Researcher: The target is gastrotropin, with this sequence: MAFTGKYETESEKNYDEFMKRLGLSSDRIEKGRNFKVISEIQQDGQNFTWSQHYPGGHSISNNFTIGKETEMETVGNKKFKVTVKMEGGKVVVDSANYHHTVEIVDGKLVEVSTFGGVIYERVSKKVA

The starting minibinder is: SFKKALEDYVFYYPGFGGDPEFMYEVLKIVKESKSLEEAIELAKKLNLEEIVEFLEYIKKEYQ

Structure prediction before any mutation:
Amino acid sequence: MAFTGKYETESEKNYDEFMKRLGLSSDRIEKGRNFKVISEIQQDGQNFTWSQHYPGGHSISNNFTIGKETEMETVGNKKFKVTVKMEGGKVVVDSANYHHTVEIVDGKLVEVSTFGGVIYERVSKKVA
Amino acid sequence: SFKKALEDYVFYYPGFGGDPEFMYEVLKIVKESKSLEEAIELAKKLNLEEIVEFLEYIKKEYQ
């Protein structure tokens, strides 16, 4: 399926501004610049398993079905309900102040996050 | 410091599997506080139970 694969971060746009909008300190922003995030995605039709692995050993893994409300979990044992959509070949997550899309462009995983008027882009190359 | 530890949890969340809106609200509470205990009390005063639960989790983990 189109998203299935293992991806590694190769470039970012607006990282500093986005992290500042989130309220992170300059010191934390500096330490995290150019992090290589590994995304492991298994897609079977509308069913996804989506895992993200960060430097320092933090990982998040979620299972969801397009169009079906799902309970997801973040680091810190915080749970939230979300309905993930598919629009024009993009995986889309929306809330009041956060918009996130993911698509495959020329074999690369392109993630676009919008929060508080700031648009952040992360491009990841396929490594498996 | 507790603020630095908290930022580690927030930092790793931009993207698909995160909750940036919740984490933004948590950082707002923490920014106005001198200690984790003050942040918890402020969240309680504002009836922000999810934030209270998260900050108490961080308090246990940060110890």

Modeller: Every structure here, and every gain, loss or tie in binding, is a computational estimate rather than a measurement.

Researcher: Take D to E at binder position 8 and Y to W at position 24. Is that mutant a weaker or stronger partner?

Modeller: Apparently neither, by prediction. E8 loses the salt bridge that D8 makes with target R28. W24 still rests on target L22 and F115 but leaves R21. The larger side chains seem to add nothing, so the starting design stays.

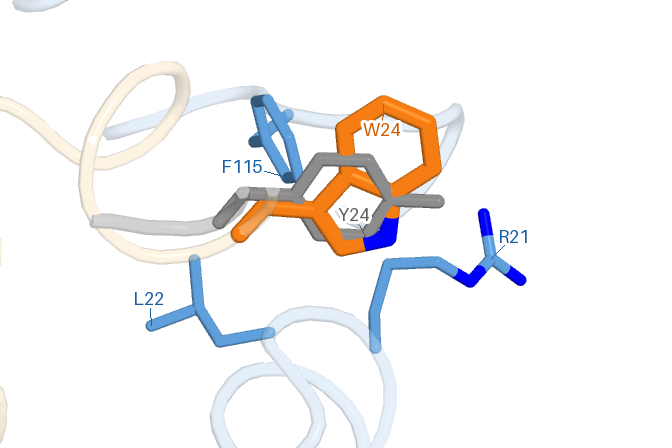
Y to W at position 24, with the old side chain gray, the new one orange, and target R21, L22 and F115 blue. Here and below, any dashes link polar atoms that lie close in one sampled model; the text goes by what most predictions agree on, which may be fewer bonds.

Researcher: Would Y to F at positions 9 and 13, F to L at 11 and L to P at 27 make a stronger or weaker candidate?

Modeller: Far weaker, the predictions suggest, and no reliable bound arrangement emerges. F13 lacks the hydroxyl that probably lets Y13 hydrogen-bond to target T74, and proline may disrupt the binder's second helix, but the blame cannot be assigned.

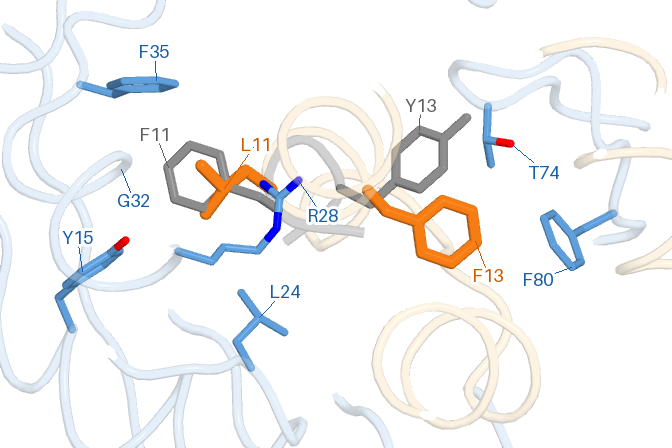
F to L at position 11 and Y to F at 13, with target Y15, F35 and T74.

Researcher: With L to V at position 6, Y to Q at 13, P to F at 14 and F to T at 16, would the binder lose grip?

Modeller: No, its predicted grip tightens. In the binder's loop, F14 keeps proline's contacts with target F18 and M19 and also reaches Y120. Q13 preserves hydrogen bonds to target T74 and the V75 backbone, while V6 makes no lasting contact. T16 leaves the hydrophobic pocket around target W50 and F64 for Y54, I60 and V75. The ring at 14 may offset that loss, though no mutation is isolated. All four carry forward.

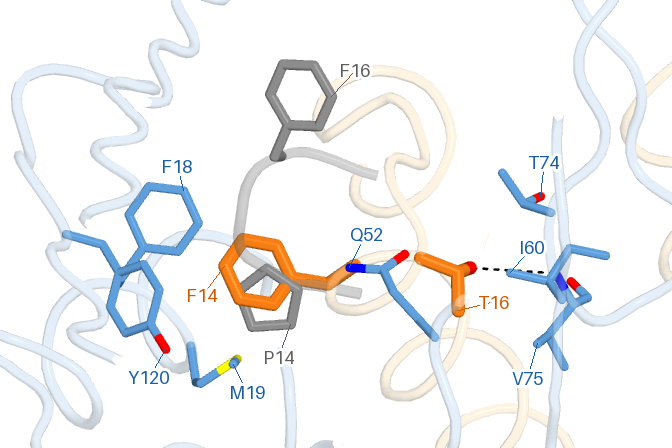
F to T at position 16 and P to F at 14, the old binder overlaid on the new pose, with target F18, I60, V75 and Y120.

Researcher: Does it hurt or help to combine E to Y at position 7, Y to T at 12, G to Y at 17 and L to Y at 27?

Modeller: It hurts predicted binding greatly, leaving no dependable pose to inspect. Plausible costs are E7's hydrogen bonds to target S25, Y12's packing against target F35, Y54 and H58, and the loop flexibility that glycine allows.

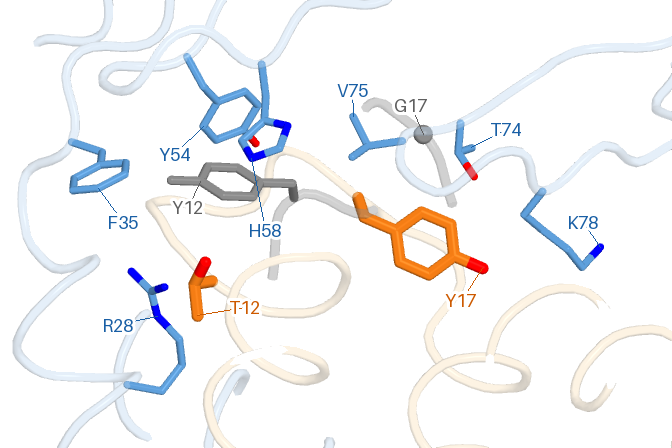
G to Y at position 17 and Y to T at 12, overlaid on the earlier pose, with target F35, Y54, H58 and T74.

Researcher: Is T to I at position 16, with L to R at 46, an improvement or a liability?

Modeller: A predicted improvement. I16 settles against target W50, F64, M72 and H100, and its backbone hydrogen-bonds to Q52. A nonpolar side chain probably suits that greasy pocket better than threonine's hydroxyl. R46 has no persistent target contact, though an indirect effect is possible. Binder D19 also gains a salt bridge to target K78. This becomes the best design so far.

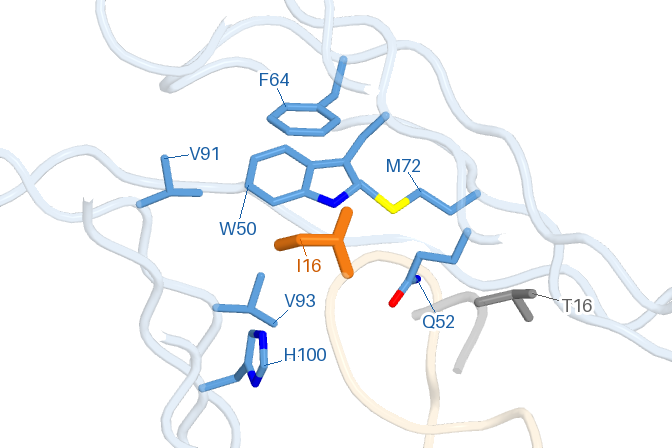
T to I at position 16, the old binder overlaid on the new pose, with target W50, F64, M72 and H100.

Researcher: Do Y to L at position 9, G to I at 15 and G to Y at 17 undermine what that design does well?

Modeller: Yes, severely, in the prediction. The binder shifts, and its I16 loses target W50 and F64. I15 meets target V37, its backbone bonding to R122 instead of Y98, while L9 and Y17 only graze the target. The loop may need its small, flexible glycines to seat I16.

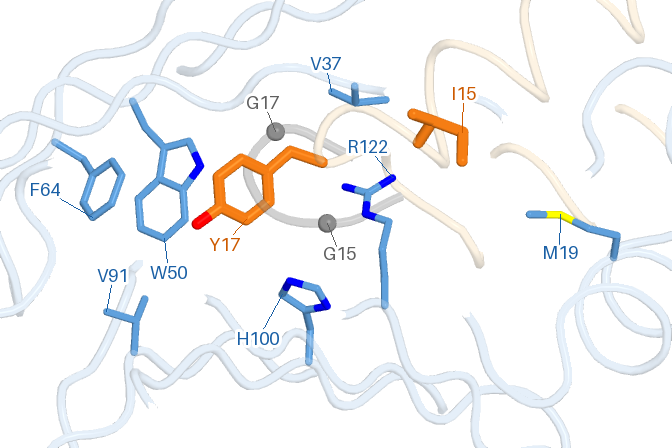
G to Y at position 17 and G to I at 15, with target V37, W50, F64 and R122.

Researcher: Is a mutant with F to L at position 11, L to F at 27 and K to H at 31 a weaker or stronger partner?

Modeller: The predictions say neither. L11 keeps target G32 and F35 and adds K31, but loses Y15, M19 and R28. F27 adds target L22, while H31 gives up a hydrogen bond to the target's G23 backbone. Gains and losses may cancel, and none of these mutations is kept.

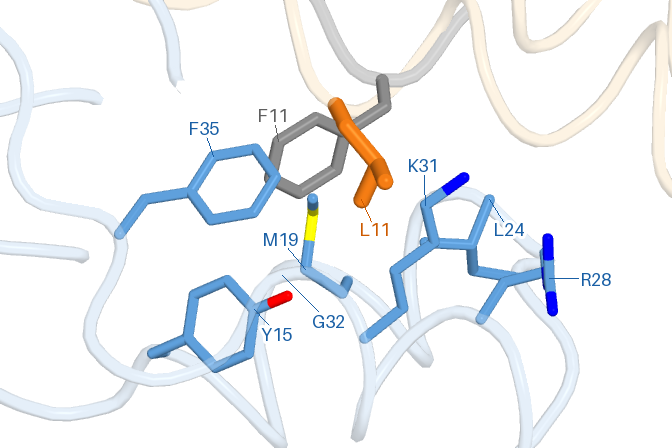
F to L at position 11, with target Y15, M19, K31, G32 and F35.

Researcher: Would Q to Y at position 13, E to W at 21 and Y to I at 24 give a stronger or weaker candidate?

Modeller: Weaker, as modelled. E21 hydrogen-bonds to target S95 and N97, whereas W21 merely brushes N97. Y13 lies against target T74, K78 and F80 without glutamine's hydrogen bonds. I24 retains target L22 and F115, so the lost polar contacts are the likelier cause.

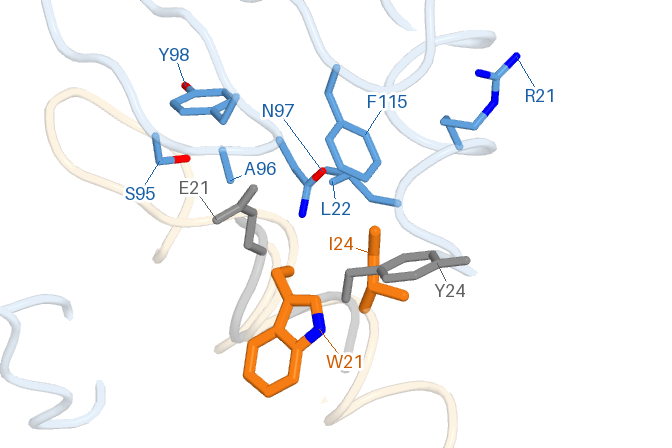
E to W at position 21 and Y to I at 24, with target L22, S95, N97 and F115.

Researcher: With D to Q at position 8 and Y to V at 9, would the grip loosen?

Modeller: No, it is expected to stay about the same. Q8 rests against target R28 without the salt bridge, and V9 keeps target V75 but loses G76. Neither the charge at 8 nor the ring at 9 seems essential. The best design so far is unchanged.

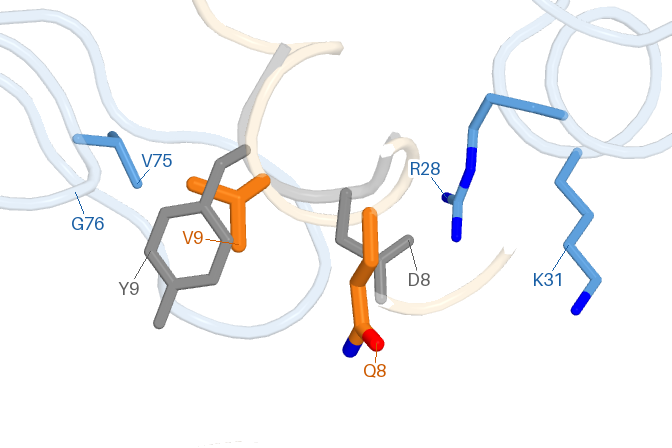
Y to V at position 9 and D to Q at 8, with target R28, K31, V75 and G76.

Researcher: Do F to I at position 14 and D to S at 19 hurt or help?

Modeller: They help predicted binding. I14 holds target F18 and M19, adds Y120, and makes backbone hydrogen bonds to Q52 and R122. S19 gives up the salt bridge to target K78 and the contact with F80. Better seating of the loop may outweigh those losses, and both mutations carry forward.

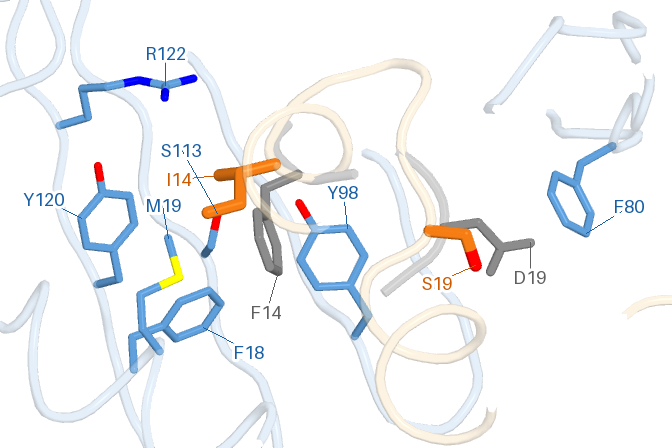
F to I at position 14 and D to S at 19, with target F18, M19, F80, Y120 and R122.

Researcher: Does S to V at position 19, with F to L at 54, improve binding, or is it a liability?

Modeller: It is a large predicted liability. V19 gains contact with target F80, but L54 no longer reaches target V75. Losing the ring, or placing a branched residue in the loop, could matter, but these modest contact changes don't explain so large a drop.

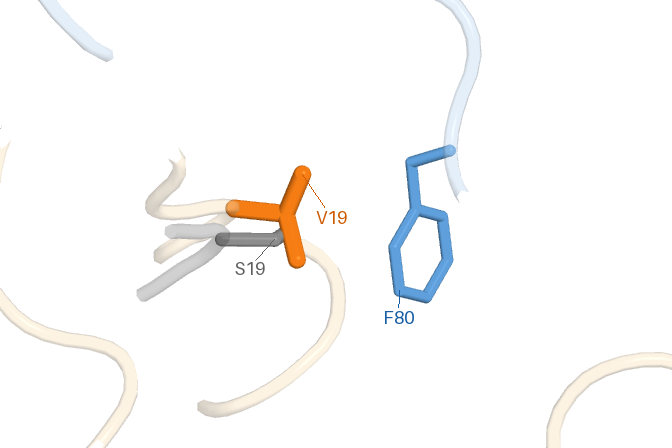
S to V at position 19, with target F80.

Researcher: Do F to L at position 2, I to F at 14, P to F at 20 and Y to I at 57 undermine the best design so far?

Modeller: Yes, computed binding falls sharply. F14 keeps isoleucine's packing partners but loses the backbone bond to target R122. I57 nearly lets go of target G76, and position 2 stays off the interface. F20 actually adds target F18 and F115, so the cost may lie in the fold, where proline could help start the binder's second helix.

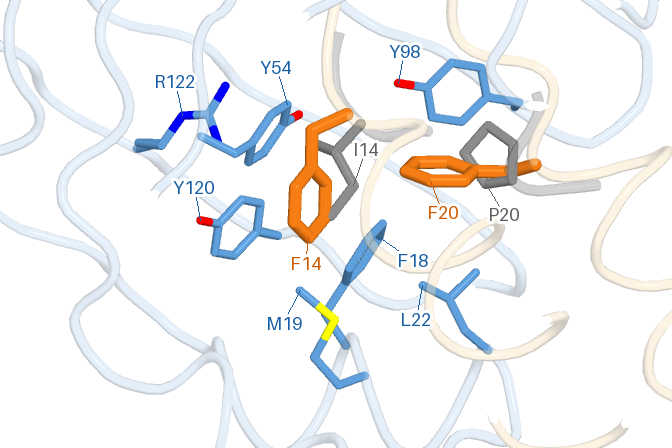
I to F at position 14 and P to F at 20, with target F18, L22, Y98 and R122.

Researcher: Take D to Y at position 8 and I to F at both 14 and 16. Is that a weaker or stronger partner?

Modeller: Stronger, it appears from the prediction. F16 keeps target W50, F64 and M72 and extends to V84, V91, H100 and V102, probably filling the pocket more completely. Y8 trades salt bridges with target R28 and K31 for packing against R28 and a hydrogen bond to H58. F14 retains target F18, M19 and Y120, though without isoleucine's backbone bonds. The three share the credit and carry forward.

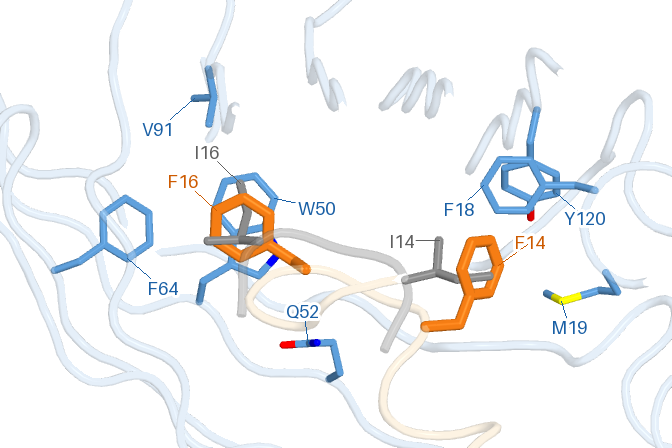
I to F at positions 16 and 14, with target F18, M19, W50, F64, V91 and Y120.

Researcher: Would M to R at position 23 and F to Y at 54 make a stronger or weaker candidate?

Modeller: Much weaker, by prediction. R23 still meets target L22, and Y54 keeps target K78 while adding G76, so the local contacts explain little. A charge beside leucine may be unfavorable, and elsewhere binder F14 loses target F18 and Y120.

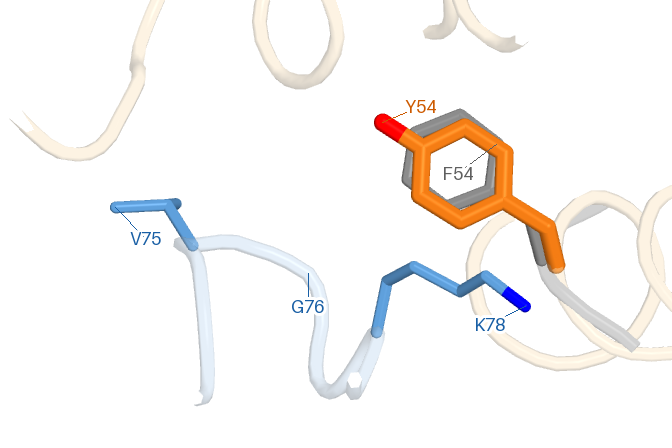
F to Y at position 54, with target V75, G76 and K78.

Researcher: With Q to H at position 13, F to D at 16, P to F at 20 and E to Y at 50, would the binder lose grip?

Modeller: Yes, its modelled grip loosens greatly. D16 hardly engages the pocket, where burying a carboxylate is probably costly. H13 loses the hydrogen bond to target T74, and Y50 the salt bridge to target K78. F20 touches more of the target but again removes the proline. Any of these could contribute.

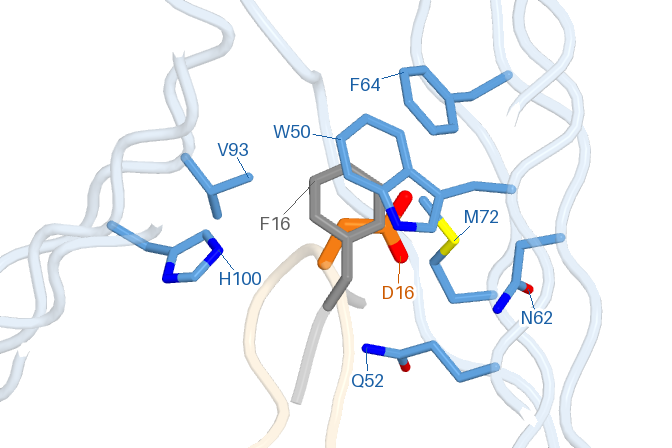
F to D at position 16, with target W50, Q52, N62, F64 and M72.

Researcher: Do E to Q at position 7 and F to K at 14 hurt or help?

Modeller: They are predicted to hurt badly. Q7 preserves glutamate's contacts, including the hydrogen bonds to target S25. K14 loses target F18 and Y120 and brings a positive charge near R122, which makes the lysine the likelier culprit.

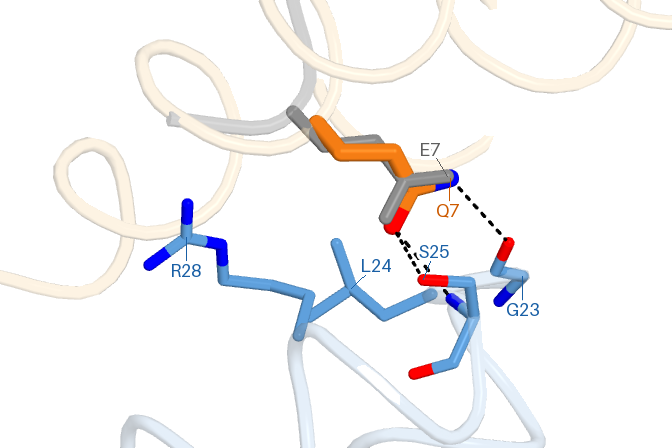
E to Q at position 7, with target G23, L24, S25 and R28.

Researcher: Is F to P at position 16, with Y to R at 57, an improvement or a liability?

Modeller: A major liability in the prediction. P16 touches only target W50 and, lacking an amide hydrogen, may be unable to keep the backbone bond to Q52, which disappears. R57 loses target G76 but hydrogen-bonds to the N77 backbone. The vacated pocket probably matters more.

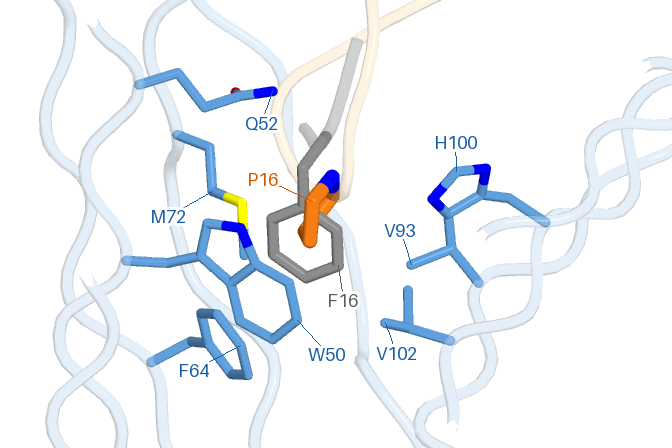
F to P at position 16, with target W50, Q52, F64, M72 and H100.

Researcher: Which design is best overall?

Modeller: The mutant that brings together Y8, F14 and F16, and inherits V6, Q13, S19 and R46. Its predicted binding is far better than the starting design's, and its interface is modelled with confidence: SFKKAVEYYVFYQFGFGGSPEFMYEVLKIVKESKSLEEAIELAKKRNLEEIVEFLEYIKKEYQ

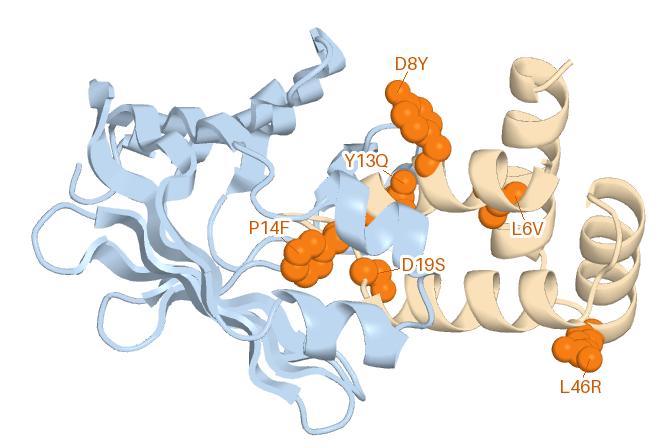
The whole final complex, with the target pale blue, the binder pale orange, and side chains that differ from the start as orange spheres.

Researcher: What does this target want from a binder?

Modeller: The predictions favor a loop with two hydrophobic anchors: phenylalanine or isoleucine at 14 against target F18, M19 and Y120, and the same choice at 16, where phenylalanine reaches more of the target's W50 and F64 pocket. Around them, the best design uses E7, Q13 and E21 to hydrogen-bond to target S25, T74 and S95 respectively, rings at 11 and 12 against target F35, and E50 and F54 against target K78. Position 8 tolerates varied side chains.

The predictions disfavor charge at 14 or 16, proline at 16, bulk at 15 and 17, and the replacements tried for binder P20, M23 and F54. Those mutations all come in combinations, so each warning remains an inference.